Client: What is the starting design, and how does it sit?

Consultant: It is a nanobody against a DUF1320 domain-containing protein from Alphaproteobacteria.

Target: MAYADQSAMEKRFKDLELIELTNQDDPHAATVNAAELQVALDDASAEIDAMLGSRYPVPLNPAPAVIERLCCDIARYLLFSGKAPEEVQKRYDDAHKLLKRMATGDVALGSEVVANNTGPTFQAHPLAFNEKELFS

Starting binder: EVQLAESGGGLVEPGGSLRLSCAASGRIDRIIFMGWGRQAPGKQRELVATIVRGGFTFYVDSVKGRFTISRDNAKNTVYLQMNSLKPEDTAVYYCNAAVRRRGGELQKSWGQGTQVTVSS

Predicted structure:
């Protein structure tokens, strides 16, 4: 399950851009290719899990709203087959910088997200929320 | 199915260096990320370093400045250069990857692991 869906992407990005990005082999397409968009969203979610999994049980449930936004920015980047525009690249880079800070504890994910015991502590599990493996 | 093949582990003195390799093989359309985790005796597995499709890298704080992740896209191979090794780096190191297979399926995998021992 991805951290964002087609509706989230459509709220953030122009329809023409999404149609073009999801139909790069068909310049006459008139609608978003939902299957291609879903692949990008799933791949973006895999990147997010890879970066956060050292500190949080992944996949996040519930996922904070900021994670949906980052998923959208990463998915948009992943849809480009060649070099992404500077603005798209910057959003991708900024998403990963923020994810890095979340993974190190410099930025909290919100009060409802319970971090794993990822610091210099032992294998201790102080709450039930830490039962999941740090990796999987 | 995609297979991950790790190599490069071994025994080294403190301050020494090792280079780990992990090659992905099989019916690969594209690699979403590759990276490394490690598990020391009596401890939980932790992520160590990751490189994502766009080239962005992540390192856990304990290895920052000492370890460098890099990749060779032509060979679907990721490397972990480990310098200034410390006894606390002793662990089994596992390659980790998410790969979009030819045919469209996403596969997340861990390798078999390679032992790194840093003994004083």
């Amino acid at each position: 399950m991805a951290y964002a869906d087609q509706s989230a992407m459509e709220k953030r990005f122009k329809d023409l851009e999404l149609i073009e990005l999801t139909n790069q082999d068909d310049p006459h397409a008139a609608t978003v290719n939902a299957a291609e968009l879903q692949v990008a969203l799933d791949d973006a979610s895999a990147e997010i899990d890879a970066m956060l999994g050292s500190r949080y049980p992944v996949p996040l449930n519930p996922a904070p709203a900021v994670i949906e936004r980052l998923c959208c920015d990463i998915a948009r980047y992943l849809l480009f087959s060649g070099k992404a525009p500077e603005e798209v690249q910057k959003r991708y880079d900024d998403a990963h910088k923020l994810l890095k800070r979340m993974a190190t504890g410099d930025v909290a994910l919100g009060s409802e997200v319970v971090a794993n015991n990822t610091g210099p502590t032992f294998q201790a599990h102080p709450l039930a929320f830490n039962e999941k493996e740090l990796f999987s | 199915e995609v297979q991950l093949a790790e190599s490069g582990g071994g025994l080294v003195e403190p301050g020494g260096s090792l280079r780990l390799s992990c090659a992905a093989s099989g019916r690969i359309d594209r690699i979403i990320f590759m990276g490394w985790g490690r598990q020391a005796p009596g401890k939980q597995r932790e992520l160590v370093a990751t490189i994502v499709r766009g080239g962005f890298t992540f390192y856990v704080d304990s290895v920052k400045g000492r370890f460098t992740i890099s990749r060779d896209n032509a060979k679907n191979t990721v490397y972990l250069q480990m310098n200034s090794l410390k006894p606390e780096d002793t662990a089994v190191y596992y390659c980790n990857a998410a790969v979009r297979r030819r045919g469209g399926e996403l596969q997340k995998s861990w390798g078999q692991g390679t032992q790194v021992t840093v003994s004083s």

All structures and binding effects here are computed, not measured. Numbering runs sequentially along each chain, without an antibody scheme.

The binder lies against a mostly helical surface. Its R30 in CDR1 and R100 in CDR3 form salt bridges with target D43, while its F33 rests on target A50. In CDR2, V52 meets the target's E47 and H96, F56 its H96, and F58 its M51, K100 and A103.

Client: Tell me whether F58N affects how the binder binds the target.

Consultant: It seems to: predicted binding improves greatly. The CDR2 phenylalanine lay against target M51, K100 and A103. In a shifted pose, asparagine stays against M51 and hydrogen-bonds to its backbone and to target S54. A small amide probably suits these polar groups better than a ring. This variant becomes the running best.

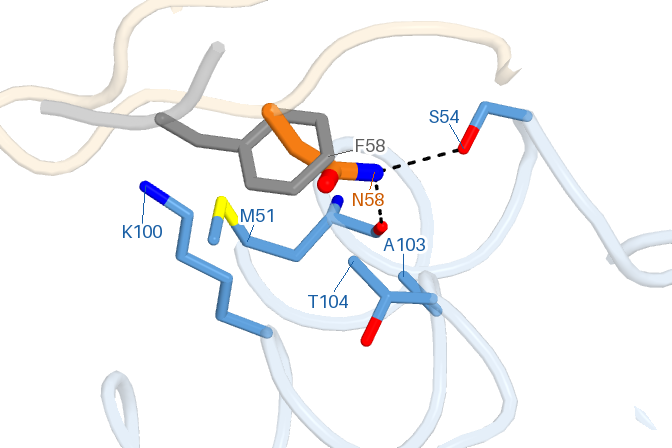
F58N beside target M51, S54, K100 and A103, with the old side chain gray, the new one orange and target residues blue. Here and below, any dashes link polar atoms that lie close in one sampled model; a bond that most other predictions lack is treated as absent in the text.

Client: True or false: relative to the running best, T50P would favor binding.

Consultant: True, in the predictions. Threonine at this CDR2 position touched target A50; proline reaches M51 too as the pose shifts. Its compact, nonpolar ring plausibly fits this hydrophobic patch better. T50P is carried forward.

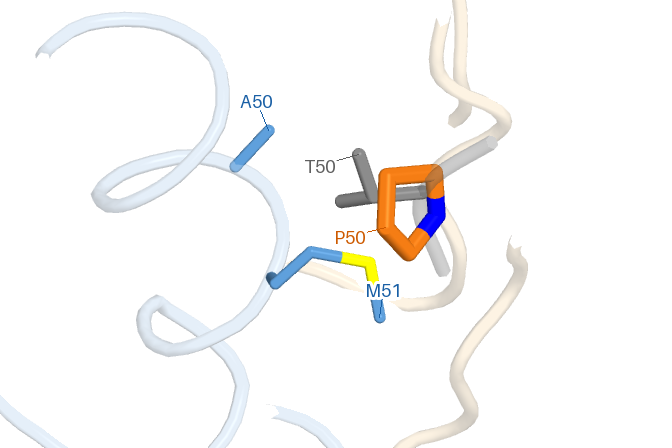
T50P with target A50 and M51.

Client: Does the Y59F variant bind more tightly than the running best?

Consultant: No, predicted binding is essentially unchanged. Either ring in CDR2 only grazes target S54, so the hydroxyl appears to contribute little. The binder keeps Y59.

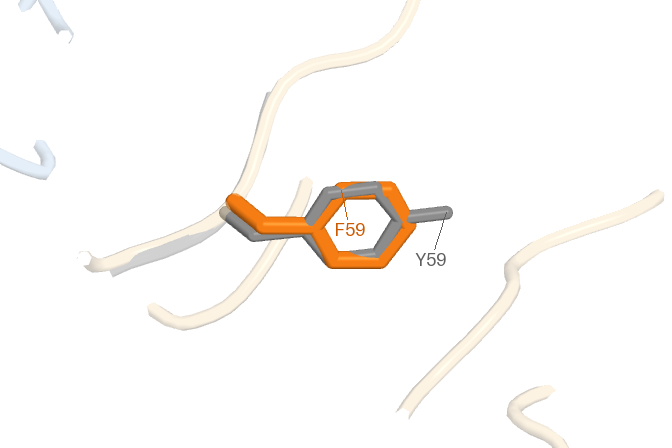
Y59F, with no target residue near enough to draw.

Client: What does R100N do to the strength of the complex?

Consultant: It weakens it sharply in the model. The CDR3 salt bridge to target D43 becomes a neutral hydrogen bond. This acidic site likely favors arginine's charge and reach, so R100 stays.

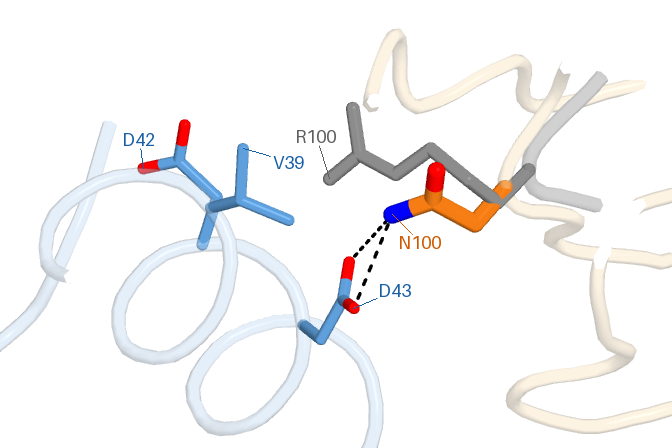
R100N with target V39, D42 and D43.

Client: I only have budget for variants that improve binding. Does V52Q qualify?

Consultant: It doesn't; expected binding falls steeply. Valine nestles among target E47, M51 and H96, whereas the glutamine variant has no reliable pose whose contacts could be compared. A longer, polar side chain may simply not fit.

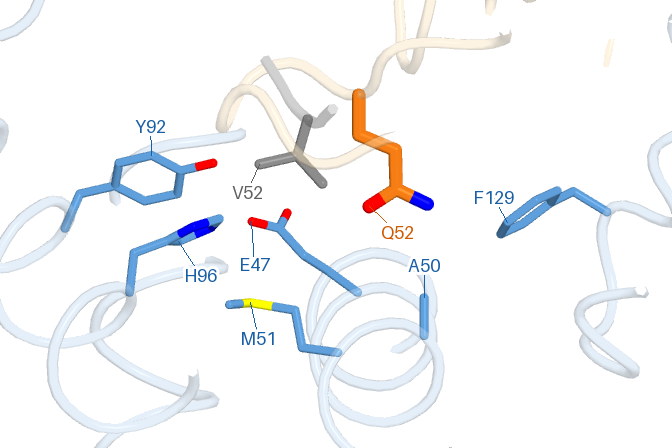
V52Q with target E47, M51, Y92 and H96.

Client: Tell me whether R30Y together with G54S affects binding.

Consultant: It seems to: predicted binding improves. In CDR1, R30 was by now only brushing target D43; with the pose shifted, tyrosine lies against it and hydrogen-bonds to it. In CDR2, glycine offered target Y92 a backbone hydrogen bond, while serine both hydrogen-bonds and packs there. Either mutation could be responsible, and both join the running best.

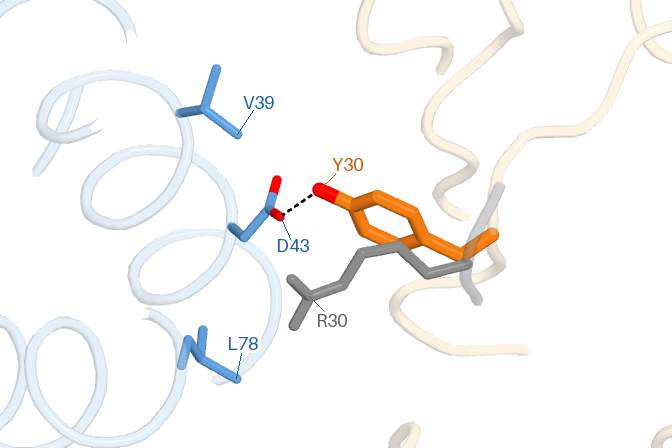
R30Y with target V39, D43 and L78.

Client: True or false: N58L would favor binding.

Consultant: False; it is predicted to disfavor binding strongly. Leucine cannot make asparagine's hydrogen bond to the target M51 backbone, and turns to K100 and A103, as phenylalanine did. The pose shifts, and binder P50, V52 and F56 all lose contacts. That hydrogen bond may hold CDR2 in place.

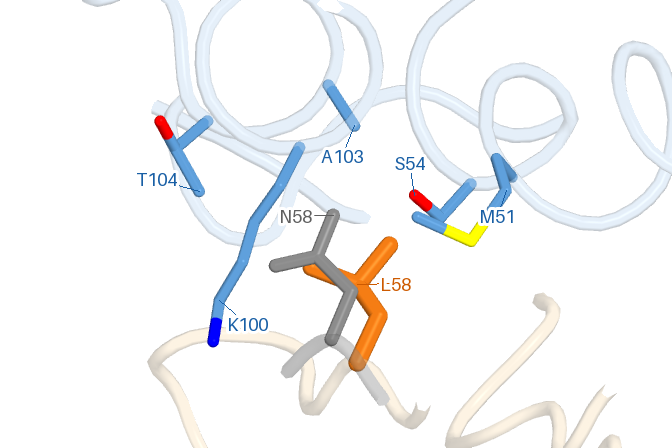
N58L with target M51, S54, K100 and A103.

Client: Does the R100Y variant bind more tightly than the running best?

Consultant: No; modelled binding is much weaker. Tyrosine still touches target V39 but trades the D43 salt bridge for packing and a hydrogen bond at D42. As the binder shifts, its Y30 also lets go of D43, and its F33 of target A50. Again, a neutral polar group seems a poor substitute for the charge.

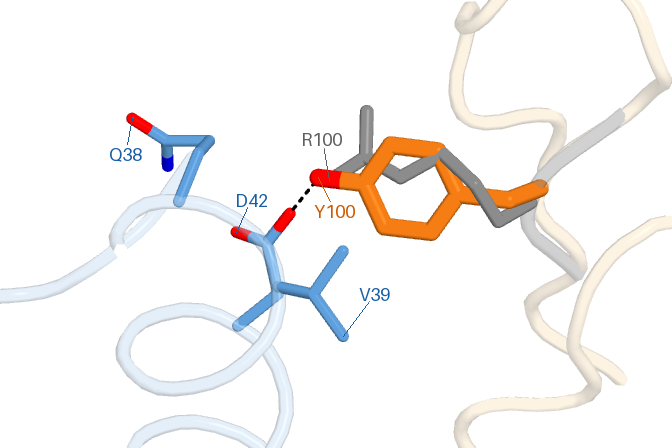
R100Y with target Q38, V39 and D42, the old binder overlaid on the new pose.

Client: What does V52T do to the strength of the complex?

Consultant: It weakens it, by prediction. Threonine has valine's shape with a hydroxyl replacing a methyl, yet it only skims target E47, A50 and M51 and leaves H96. In the shifted pose, binder S54 loses its hydrogen bond to target Y92. Size alone seems insufficient; this spot apparently prefers a nonpolar surface.

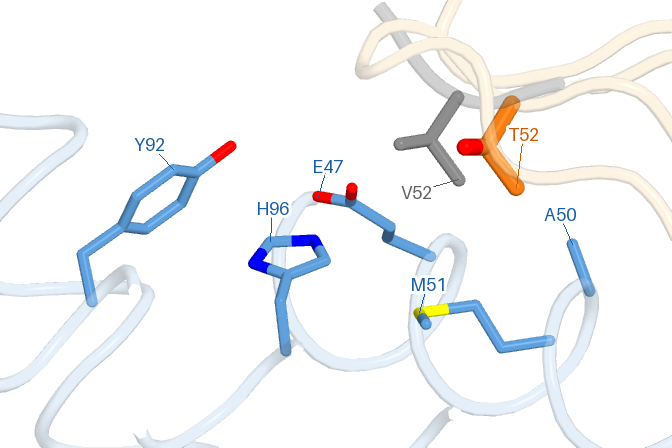
V52T with target E47, A50, M51, Y92 and H96.

Client: Does F33Y with L106F qualify for my budget?

Consultant: It doesn't; predicted binding drops a long way. The CDR1 ring moves from target A50 to A46, while CDR3 position 106 has no lasting target contact with either side chain. The shifted binder gains salt bridges, but its V52 comes off target M51. The added hydroxyl may displace the ring, though the two mutations can't be separated.

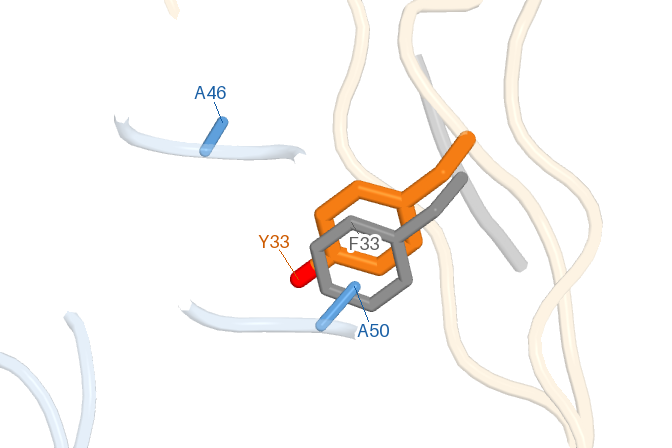
F33Y with target A46 and A50.

Client: Tell me whether Y30L affects binding.

Consultant: It seems to: computed binding weakens greatly. Tyrosine's packing and hydrogen bond at target D43 vanish, and leucine finds no stable partner. The pose shifts, pulling binder P50 and V52 off target M51. A purely greasy side chain presumably offers the aspartate little.

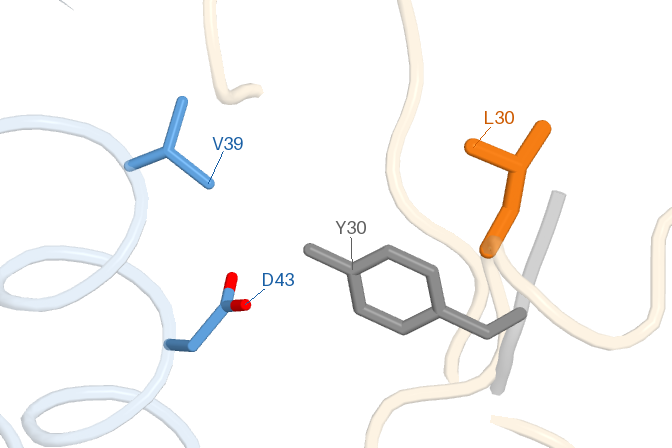
Y30L with target V39 and D43.

Client: True or false: V52H with F56S would favor binding.

Consultant: False; the pair is expected to disfavor it heavily. The binder adopts a different pose, where histidine touches target M51, Y92 and H96 and hydrogen-bonds to H96, but loses E47. Phenylalanine covered target M51, Y92, D93 and H96; serine just grazes D93. Crowding at 52, lost coverage at 56, or both could be the cause.

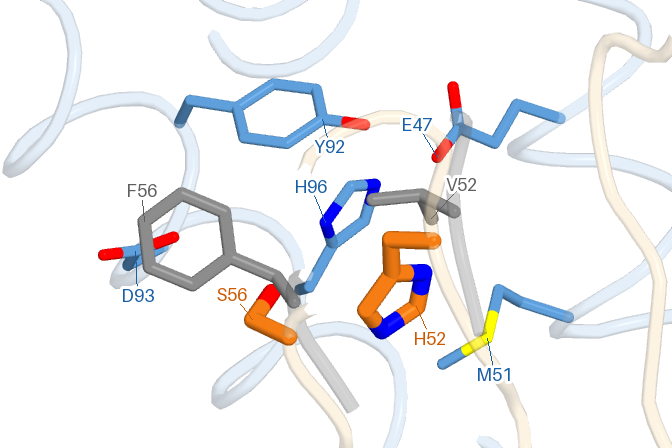
V52H and F56S with target E47, M51, Y92, D93 and H96, the old binder overlaid on the new pose.

Client: Does the variant with N58W and R100A bind more tightly than the running best?

Consultant: No; predicted binding is far weaker, and no dependable pose emerges. The mutations remove both the amide that bonds to the target M51 backbone and the charge that pairs with target D43. Other single mutations at each position also fare badly, so both may contribute.

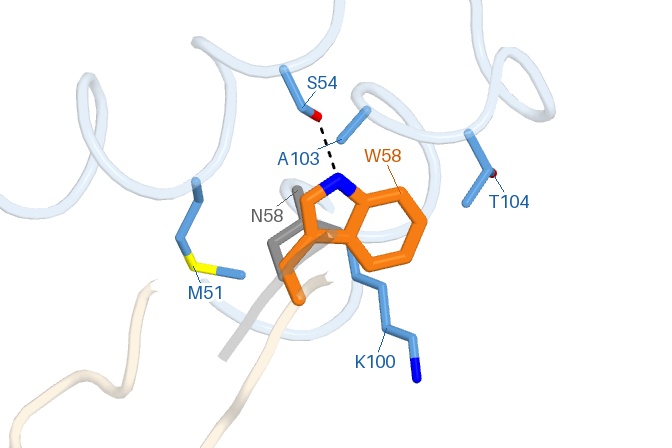
N58W with target M51, S54, K100 and A103.

Client: What does F56T do to the strength of the complex?

Consultant: It weakens it in the predictions. Threonine keeps target M51 but gives up Y92, D93 and H96. The pose shifts, and binder V52 also loses H96, although binder T57 gains a backbone hydrogen bond to target K100. A broad ring seems needed to span this surface.

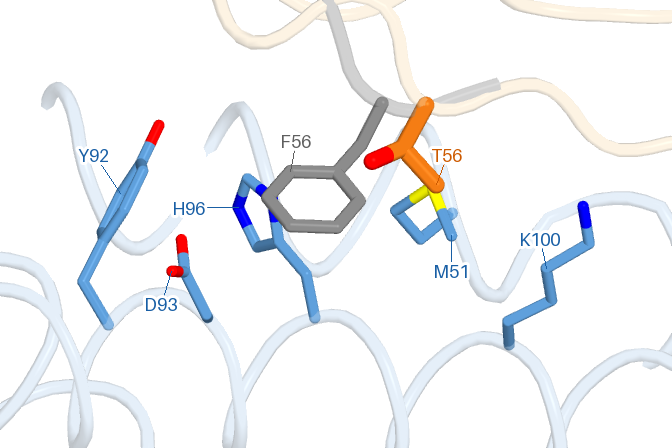
F56T with target M51, Y92, D93, H96 and K100.

Client: Does T57V earn a place in my budget?

Consultant: It doesn't; modelled binding goes down. Both CDR2 side chains sit at the fringe of target M51 and K100. Binder P50 loses target M51, while binder N58 gains a hydrogen bond to target S54. These contacts don't clearly explain the decline.

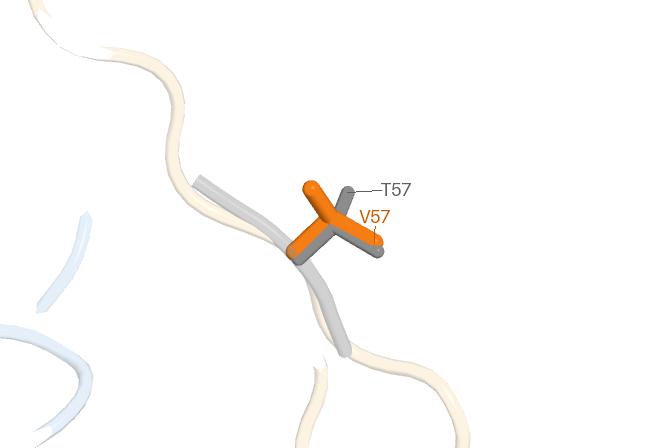
T57V, with no target residue within drawing range.

Client: Tell me whether Y30N affects binding.

Consultant: It seems to: predicted binding weakens. Asparagine can donate hydrogen bonds, yet it keeps no steady hold on target D43 or anything else. Taken with leucine, this suggests that tyrosine works by combining reach, a ring and a polar tip.

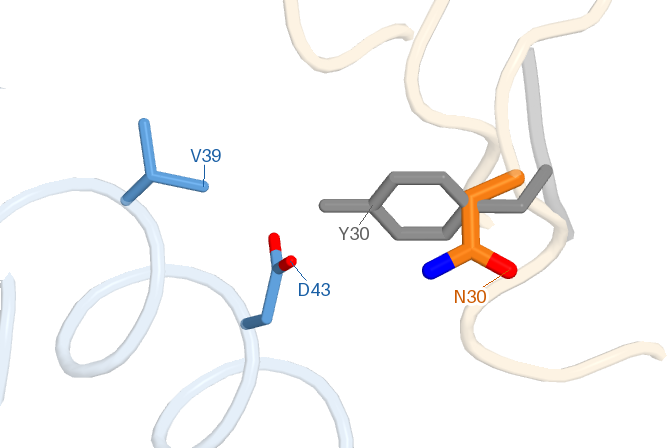
Y30N with target V39 and D43.

Client: True or false: N58D with Y59R would favor binding.

Consultant: False; predicted binding is much worse. Aspartate leaves target M51 for a salt bridge with K100, and arginine merely brushes K100 where tyrosine brushed target S54. The binder shifts, its P50 losing target A50 and its V52 losing M51. Aspartate cannot donate asparagine's hydrogen bond, which may matter, but Y59R could share the blame.

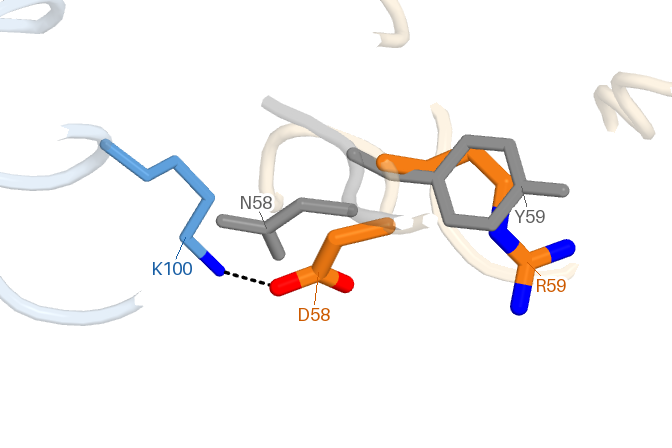
N58D and Y59R with target K100, the old binder overlaid on the new pose.

Client: Does the variant with V52F and T57V bind more tightly than the running best?

Consultant: No; it is expected to bind far more weakly. Phenylalanine touches the same target E47, M51 and H96 as valine, while position 57 loses its faint contact. The pose shifts, lifting binder P50 off target A50 and M51, and binder L47 off target G53. T57V alone costs less, so the bulky ring probably adds harm by wedging its neighbors away.

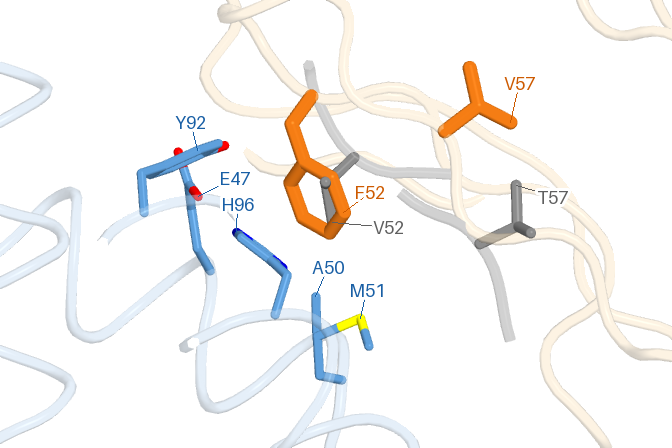
V52F and T57V with target E47, A50, M51, Y92 and H96.

Client: Which design is best overall?

Consultant: The one carrying R30Y, T50P, G54S and F58N. It is predicted to bind far better than the start, with a confidently modelled interface.

Final binder: EVQLAESGGGLVEPGGSLRLSCAASGRIDYIIFMGWGRQAPGKQRELVAPIVRSGFTNYVDSVKGRFTISRDNAKNTVYLQMNSLKPEDTAVYYCNAAVRRRGGELQKSWGQGTQVTVSS

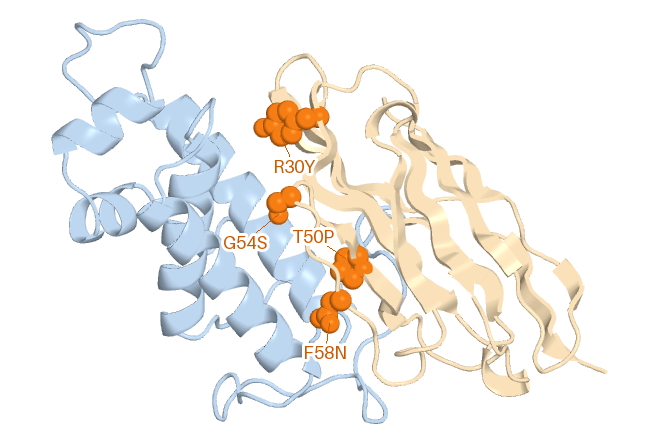
The whole final complex, with the target pale blue, the binder pale orange and side chains that differ from the start as orange spheres.

Client: So what does this target want from a binder?

Consultant: The predictions favor a hold on target D43 alongside a close CDR2 fit around target M51. At D43, they favor a long, positive arginine at binder position 100 and a tyrosine at 30 that both packs and hydrogen-bonds.

Around M51, they favor compact, nonpolar proline at 50 and valine at 52, asparagine at 58 to bond with the target backbone, and a broad phenylalanine at 56 reaching target Y92, D93 and H96. Binder S54 against target Y92 and binder F33 against target A50 complete the fit, though neither is tested alone. Position 59 tolerates losing its hydroxyl, while 57 does better as threonine than valine.

They argue against removing the charge at 100, shrinking 30 or 56, making 52 larger or more polar, and putting a hydrophobic residue at 58. Even a new salt bridge brings no predicted gain in the variants where the packing around target M51 loosens.